# Mutations in a minibinder against hypoxanthine phosphoribosyltransferase

Target, hypoxanthine phosphoribosyltransferase from Bacteroidota: MAIIQIKDKKFRTSIPEAEILRSIKAVAEQINKDMAGKNPLFLAVLNGSFIFAADLMRMITIPCEISFVKLASYQGTTSTGTIKEVIGINEDISGRTVIILEDIVESGLTMKRMLETLGTRGPKSIHMCTLLLKPDRLQLPLHVDYAALRIPNDFILGYGLDYDQQGRNLRDIYTLIEE

Starting design, a helical minibinder of 74 residues: HPTREEMIARNYQMIGQVFFAAALAAESREEVKRILSIVSKYLERFERAIERGELIDLAYERRLRREMEEELRQ

Structure prediction before any mutation:
């Protein structure tokens, strides 16, 4: 078990790459069974889902499509702190079986907002697939259809997740060492 | 006429597709790391262009894609 330091914080190895890939394979196998003949559209949410999407799609054996979207905020022009906007989805999802790919689901608030937004566009169904789920952080009842790994409420990085723009390229998932 | 928001979404989708195609063709995880590093650089450049209010039109998209793909081939 390795310890690394990124800026002012130390991290220990928590989930090795081999375990991550086995968990992704199990999710892929379930998706292959559930979605056969449905030609699902995967919507991968940037930036954290890059590596997850690549590894998952190598294991999907059914006909499918993938698109990439960004949920971003930018400050409004008012002093009231007007809230961010989500980069819109240009893909026509009417009548499609949609699978959202996320790197992590914590509070569930962002995912709930995405489900509401996508739901107004007439998809046949919308499913959620995440690499990581923190079930203790959920602030609302949310059904996550596919979760590769369920983790405690810790701060993590690696395998596409970052701390201050660093650590995304690490093969393993690391957990913050708190004092 | 695509809106600015639609052009921004097109560029995010294009960046993701370029990463995805390169990552699927990669023969090692070291190659995937290199691809992620390169693509992340162009993603940051694009996000700065958004912040600076640069025109994000079809010509911008073609240049961004071309430069990113050229670096990936090196």
């Amino acid at each position: 078990m390795a310890i690394i330091q990124i800026k002012d914080k130390k991290f220990r190895t928590s989930i090795p790459e081999a375990e991550i890939l086995r968990s992704i394979k199990a999710v892929a196998e379930q998706i292959n069974k559930d979605m056969a003949g449905k030609n699902p559209l995967f919507l991968a949410v940037l930036n954290g889902s890059f590596i997850f999407a690549a590894d998952l799609m190598r294991m999907i054996t059914i006909p499918c499509e993938i698109s990439f979207v960004k949920l971003a905020s930018y400050q409004g022009t008012t002093s009231t702190g007007t809230i961010k906007e989500v980069i819109g989805i240009n893909e026509d999802i009417s009548g499609r079986t949609v699978i959202i790919l996320e790197d992590i689901v914590e509070s569930g608030l962002t995912m709930k907002r995405m489900l509401e937004t996508l739901g107004t566009r007439g998809p046949k169904s919308i499913h959620m697939c995440t690499l990581l789920l923190k079930p203790d952080r959920l602030q609302l009842p949310l059904h996550v259809d596919y979760a590769a790994l369920r983790i405690p409420n810790d701060f993590i990085l690696g395998y596409g997740l970052d701390y201050d723009q660093q650590g995304r390229n690490l093969r393993d998932i690391y957990t913050l060492i708190e004092e | 006429h695509p809106t600015r928001e639609e052009m921004i979404a097109r560029n995010y989708q294009m960046i993701g597709q370029v990463f995805f195609a390169a990552a699927l063709a990669a023969e090692s995880r070291e190659e995937v790391k290199r691809i992620l590093s390169i693509v992340s650089k162009y993603l940051e450049r694009f996000e700065r262009a958004i912040e600076r209010g640069e025109l994000i039109d079809l010509a911008y998209e073609r240049r961004l894609r071309r430069e990113m793909e050229e670096e990936l081939r090196q």

The site on the target combines a nonpolar helical surface (Phe50, Ile51, Ala54 and Met57), a strand carrying Ile66, Phe68 and Lys70, and neighbouring loops. Binder helix 1 lies across the nonpolar surface and the strand. Helix 2 shares that surface and extends to the target's acidic Glu17 and Asp55 and its loop from Arg168 to Arg171.

All structures and binding effects described here are computed predictions, not measurements. Each variant is compared with the baseline, the best design up to that point.

## Ala26 to Tyr

Ala26 sits in a binder loop and only grazes target Arg58. The predicted effect of Ala26 to Tyr on binding is negative. The tyrosine rests against Arg58 and hydrogen bonds to target Asp55, so the contacts alone do not explain the loss. The loop may accommodate a large ring poorly. Ala26 is kept.

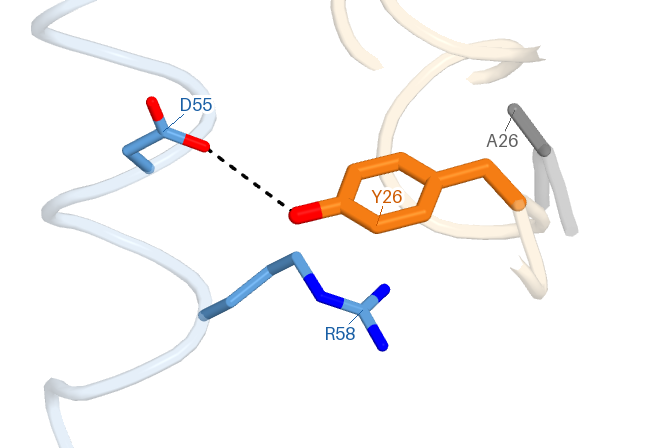
Ala26 to Tyr beside target Asp55 and Arg58, with the old side chain in gray, the new one in orange and target residues in blue. In every panel, a dashed line is a polar contact in that particular model; the discussion ignores those that don't recur across predictions.

## Phe19 to Ile

Phe19, on binder helix 1, lies against target Phe50. The Phe19 to Ile variant shows reduced predicted binding. Isoleucine makes no stable contact with the target, and binder Tyr12 leaves target Ile87, although the backbone of binder Ala26 gains a hydrogen bond to target Arg58. The shorter, branched side chain probably cannot reach the surface that the ring covers. Phe19 stays.

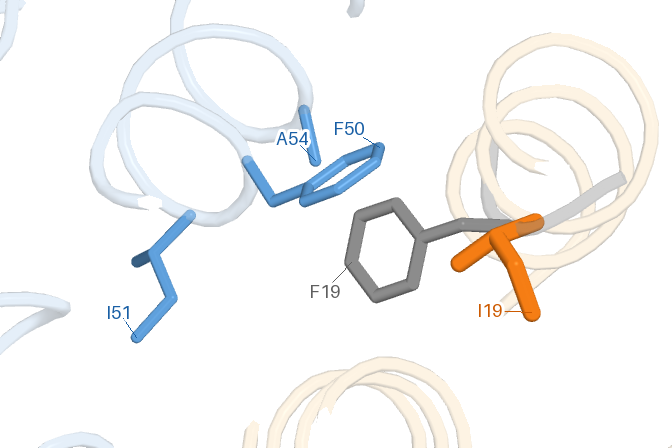
Phe19 to Ile with target Phe50, Ile51 and Ala54.

## Glu6 to Gly

Glu6, early in binder helix 1, makes marginal contact with target Asn90. Mutation to glycine gives a large loss in predicted affinity. The variant cannot be placed reliably on the target, so its contacts are unknown. Losing so faint a contact seems insufficient as a cause, and flexible glycine more plausibly destabilizes the helix. The mutation is dropped.

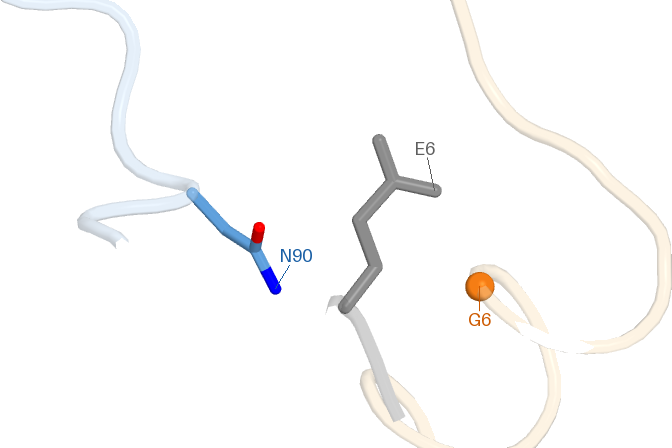
Glu6 to Gly near target Asn90, with the variant superimposed on the baseline pose.

## Leu36 to Val

Consider Leu36 to Val, which shortens a side chain on binder helix 2 that meets target Phe50, Ile51 and Arg168. It is predicted to hurt binding. Valine retains only a glancing contact with Ile51, and a new backbone hydrogen bond from binder Ala26 to target Arg58 does not compensate. Leucine's extra length appears necessary to fill this largely nonpolar space, and Leu36 remains.

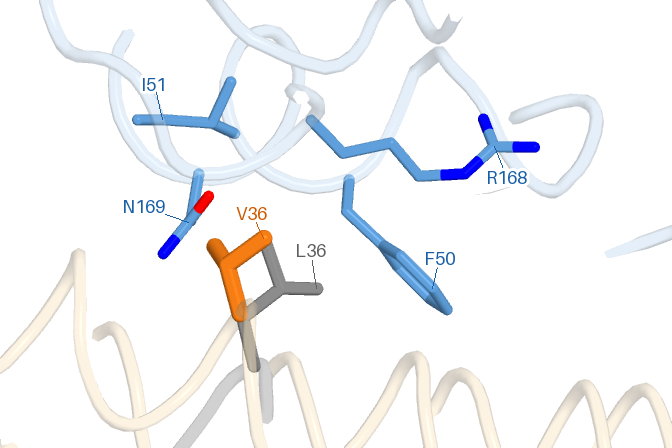
Leu36 to Val among target Phe50, Ile51, Arg168 and Asn169.

## Lys33 to Phe

Lys33, on binder helix 2, leans against target Asn169. With Lys33 to Phe, predicted binding improves greatly. The ring keeps the Asn169 contact and adds target Ile51, Tyr159, Leu170 and Arg171. Elsewhere, binder Gln13 and Glu47 gain hydrogen bonds to target Asn90 and Asn47, respectively, and binder Arg29 shifts its packing from target Glu17 to Arg171.

Phenylalanine probably fills a partly hydrophobic pocket that lysine leaves open, and removing a positive charge near Arg171 may also help. This variant becomes the baseline.

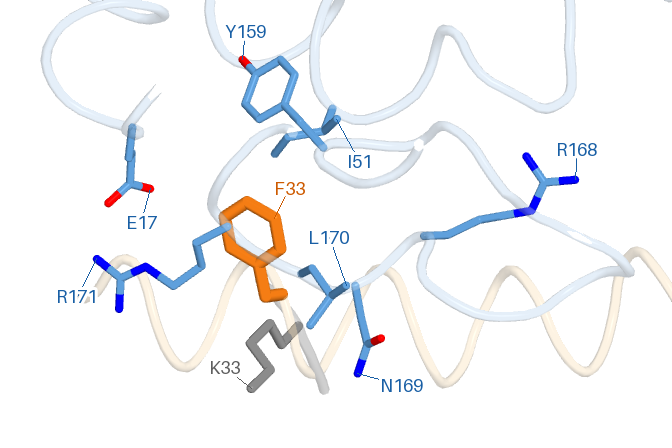
Lys33 to Phe with target residues including Ile51, Tyr159, Asn169, Leu170 and Arg171.

## Glu51 to Ser

Glu51, on binder helix 2, has no persistent contact with the target. The computed effect of Glu51 to Ser is neutral. Serine is equally uninvolved, which likely explains the tolerance, although binder Gln13 loses its hydrogen bond to target Asn90. The baseline is unchanged.

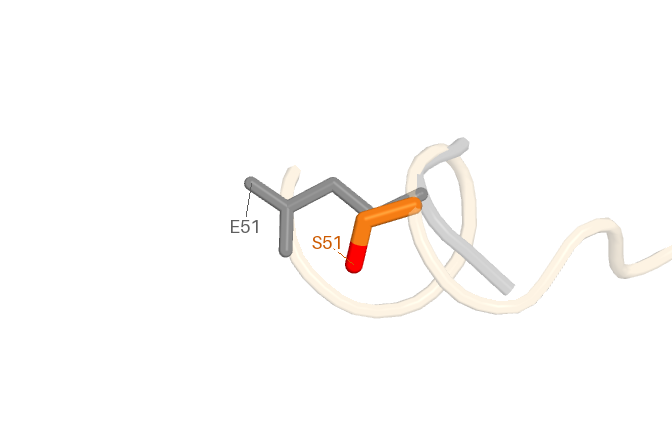
Glu51 to Ser, with no target residue near enough to be drawn.

## Gly16 to Trp

Gly16, on binder helix 1, lies just within reach of target Phe50 and Phe68. The Gly16 to Trp variant shows essentially unchanged predicted binding. The indole spreads over target Ala44, Leu46, Phe50, Ala53 and the strand from Ile66 to Phe68. Binder Tyr12 and Gln13 also gain contact with Phe68, and binder Ser37 with target Asn169.

However, binder Tyr12, Phe20 and Leu36 lose their respective contacts with target Leu46, Phe68 and Phe50. Tryptophan may therefore largely take over surface that its neighbours already cover. It is not carried forward.

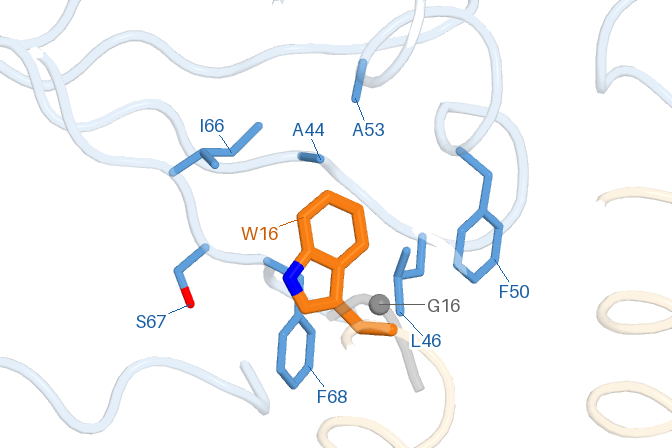
Gly16 to Trp against target Ala44, Leu46, Phe50, Ala53, Ile66, Ser67 and Phe68.

## Leu43 to Val

Leu43, on binder helix 2, contacts target Asn47 and Phe50. Mutation to valine leaves predicted affinity on a par with the baseline. Valine holds Phe50 but loses Asn47, while binder Ile15 gains contact with Phe50. Continued coverage of that ring may explain why shortening is tolerated here. The baseline keeps Leu43.

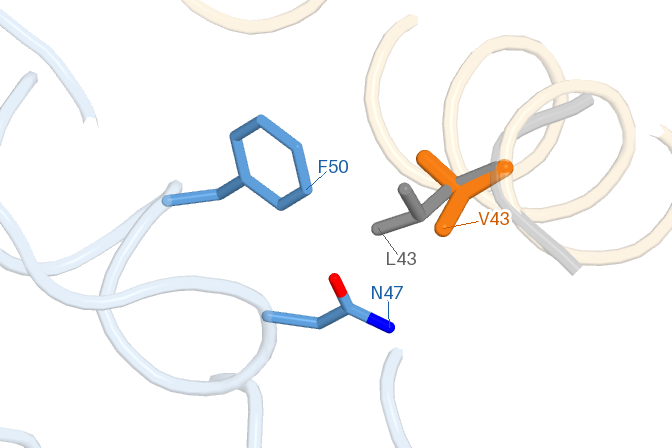
Leu43 to Val beside target Asn47 and Phe50.

## Glu6 to His

Consider Glu6 to His, at the binder helix 1 position that skims target Asn90. It is not expected to change binding appreciably. Histidine lies against Asn90 and hydrogen bonds to it, while binder Gln13 loses its own bond to that residue, possibly an even exchange. The acid thus seems dispensable, which supports a backbone explanation for the glycine result. Histidine is not adopted.

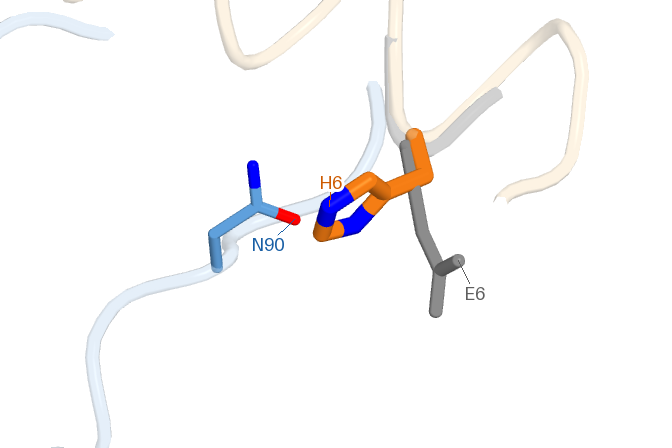
Glu6 to His next to target Asn90.

## Phe33 to Tyr

Binder Phe33 sits among target Ile51, Tyr159, Asn169, Leu170 and Arg171. With Phe33 to Tyr, modelled binding holds steady. Tyrosine keeps Ile51, Asn169 and Arg171 but loses Tyr159 and Leu170. Binder Arg29 moves off Arg171, giving up packing but easing a like-charge approach, and binder Glu47 loses its hydrogen bond to target Asn47. The aromatic ring appears to matter more than its exact partners. Phe33 is retained.

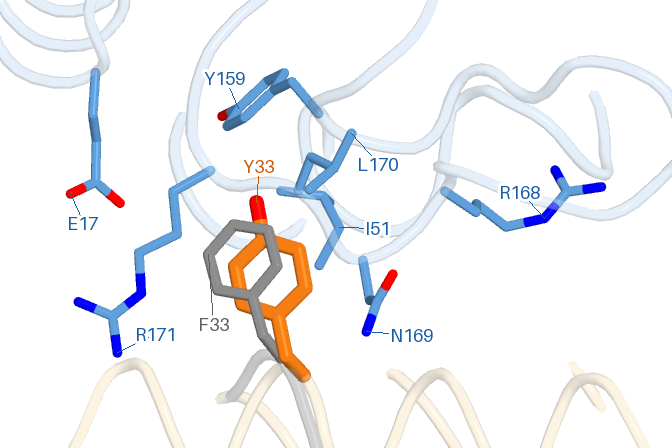
Phe33 to Tyr with target Glu17, Ile51, Tyr159 and Arg168 through Arg171.

## Gln13 to Asn

Gln13, on binder helix 1, touches the target loop residue Asn90 and hydrogen bonds to it. The predicted effect of Gln13 to Asn on binding is positive. The shorter amide bonds instead to the backbone of target Phe68. Binder Ala9 gains contact with target Ile87, while binder Glu47 loses its hydrogen bond to target Asn47.

A strand backbone is probably a steadier partner than a loop residue, and asparagine has less flexibility to lose on binding. The new baseline carries both Asn13 and Phe33.

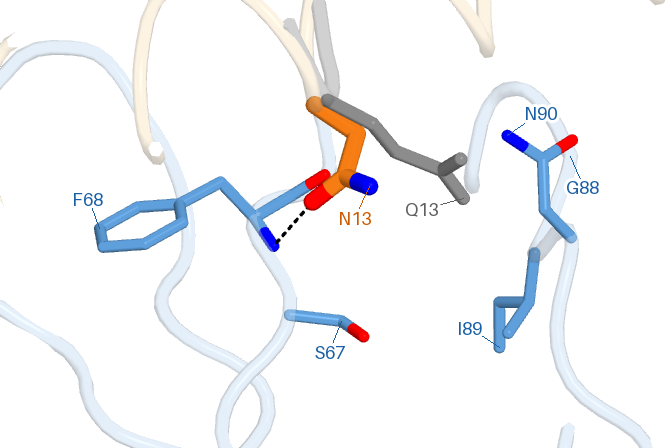
Gln13 to Asn with target Ser67, Phe68, Gly88, Ile89 and Asn90.

## Leu72 to Ile

Leu72, on binder helix 3, makes no lasting contact with the target. The Leu72 to Ile variant shows about the same predicted binding as the baseline. Isoleucine also stays clear of the interface, so this conservative exchange presumably has little to act on. It is not kept.

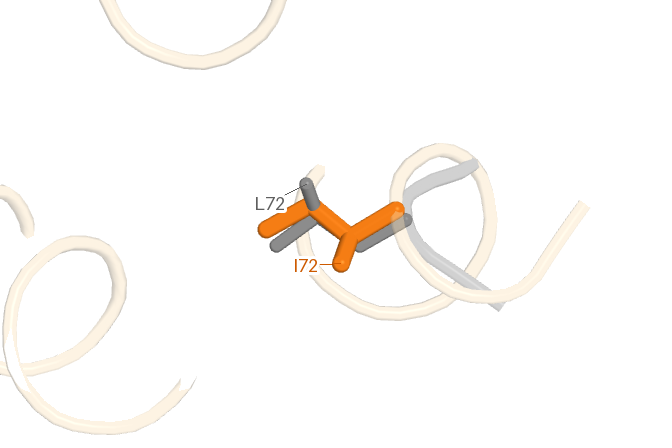
Leu72 to Ile, with no target residue within drawing range.

## Phe33 to Tyr in the Asn13 background

With Asn13 in place, binder Phe33 still contacts target Ile51, Tyr159, Asn169, Leu170 and Arg171. Mutation to tyrosine again gives parity in predicted affinity. As before, Tyr159 and Leu170 drop out of contact. Binder Leu36 gains target Ile51, and binder Glu44 parts from target Gln165. The agreement between backgrounds suggests that either ring suits the pocket. Phe33 stays.

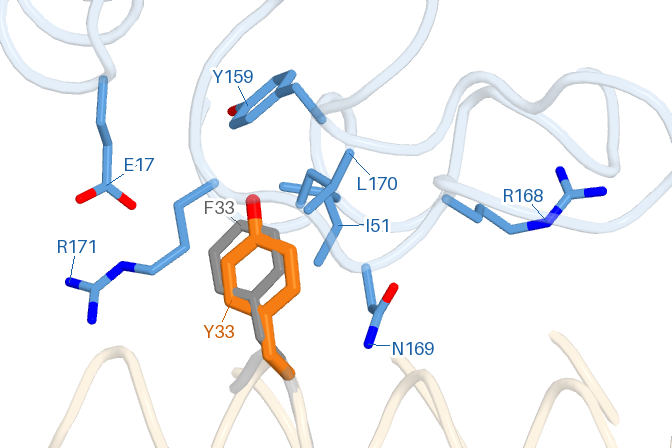
Phe33 to Tyr near target residues including Ile51, Tyr159, Asn169, Leu170 and Arg171.

## Ser40 to Glu

Consider Ser40 to Glu, which places an acid on binder helix 2 where serine only brushes target Arg168. It makes no appreciable difference to predicted binding. Glutamate lies along Arg168 and forms a salt bridge with it. Binder Leu36 gains target Ile51, but binder Ala9 and Glu44 lose target Ile87 and Gln165, respectively. These losses, or the cost of stripping water from the charges, may cancel the benefit. Ser40 remains.

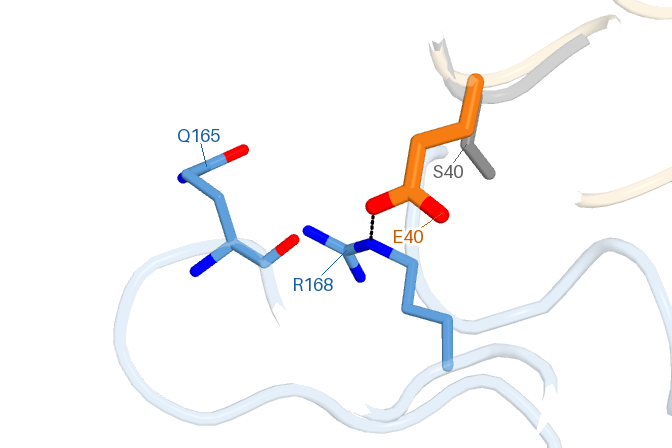
Ser40 to Glu beside target Gln165 and Arg168.

## Glu5 to Val

Glu5, near the start of binder helix 1, has only slight contact with target Ile87. With Glu5 to Val, predicted binding holds steady. Valine likewise only grazes Ile87, and binder Glu47 regains its hydrogen bond to target Asn47. The position is probably too peripheral for a small nonpolar group to bury much surface. The baseline stands.

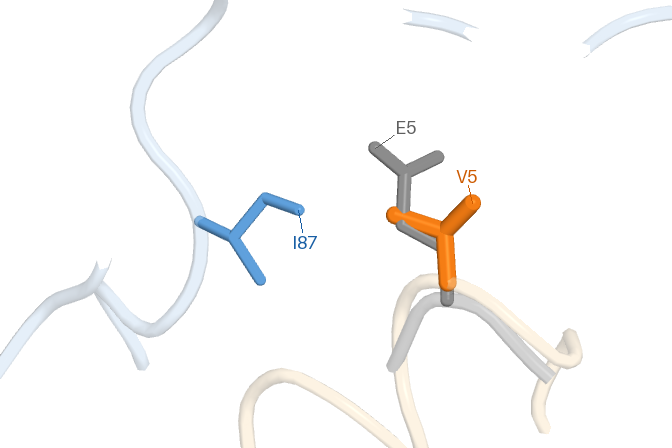
Glu5 to Val near target Ile87.

## Arg29 to Asn

Arg29, on binder helix 2, forms salt bridges with target Glu17 and Asp55 and rests against target Leu21 and the like-charged Arg171. The predicted effect of Arg29 to Asn on binding is negative. Asparagine offers only a hydrogen bond to Glu17. Binder Phe19, Phe33 and Glu44 lose target Ile51, Leu170 and Gln165, respectively, though binder Leu36 gains Ile51. Arginine's reach and attraction to the acids apparently outweigh any repulsion from Arg171. Arg29 is kept.

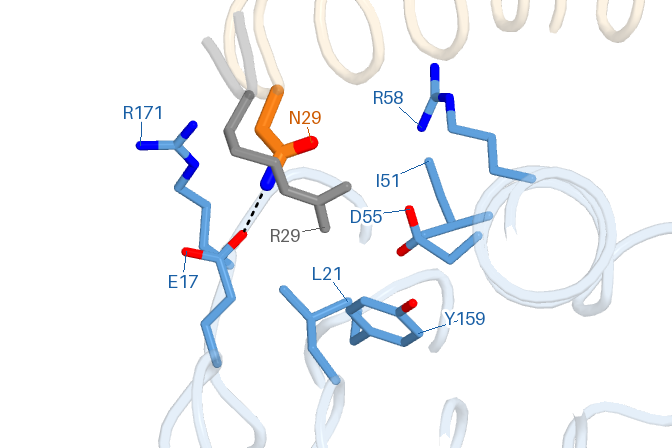
Arg29 to Asn with target residues including Glu17, Leu21, Asp55 and Arg171.

## Leu43 to Asn

In the baseline, binder Leu43 still lies against target Asn47 and Phe50. Mutation to asparagine leaves predicted affinity about level. The new amide and binder Glu47 both hydrogen bond to Asn47, and binder Leu36 gains target Ile51. Polar bonding may offset the lost packing. Together with the valine result, this suggests a permissive position. The mutation is not carried forward.

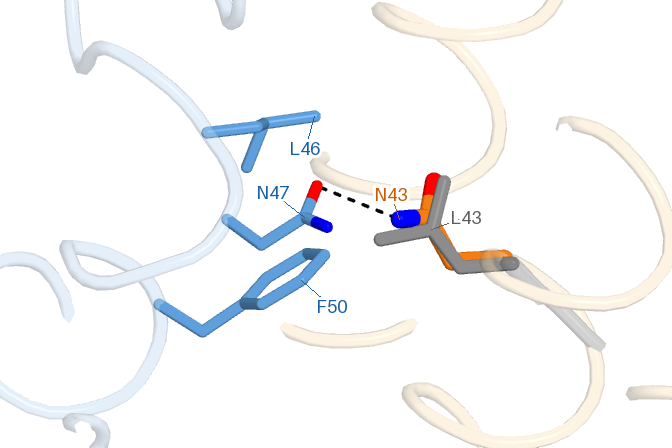
Leu43 to Asn with target Leu46, Asn47 and Phe50.

## Final design: Gln13 to Asn and Lys33 to Phe

The best design overall carries Gln13 to Asn and Lys33 to Phe. It is predicted to bind far better than the starting design, and its interface is modelled with confidence.

Final sequence: HPTREEMIARNYNMIGQVFFAAALAAESREEVFRILSIVSKYLERFERAIERGELIDLAYERRLRREMEEELRQ

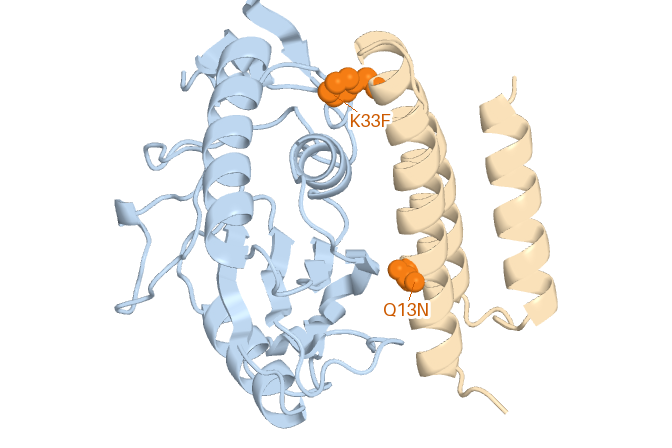
The final complex, with the target in pale blue, the binder in pale orange and the mutated side chains, Asn13 and Phe33, as orange spheres.

## What the predictions favor

On binder helix 2, the predictions favor an aromatic ring at position 33, either phenylalanine or tyrosine, between target Ile51 and the loop carrying Asn169 and Arg171. They also favor the long, positive Arg29 facing target Glu17 and Asp55, and the full length of Leu36 against target Phe50 and Arg168.

On binder helix 1, they favor the ring of Phe19 against target Phe50 and the short amide of Asn13 at the backbone of target Phe68. Binder Gln17 bonds to the same strand, and binder Tyr12 and Phe20 add aromatic packing, although no variant tests these positions.

The changes to avoid in the binder are shorter side chains at 19, 29 and 36, lysine at 33, tyrosine at loop position 26 and, especially, glycine at helical position 6. Binder positions 5, 16, 40, 43, 51 and 72 tolerate the substitutions tried without a predicted gain, even where the new side chain adds a salt bridge or broad packing. The predictions favor side chains that engage open target surface while leaving the main existing contacts in place.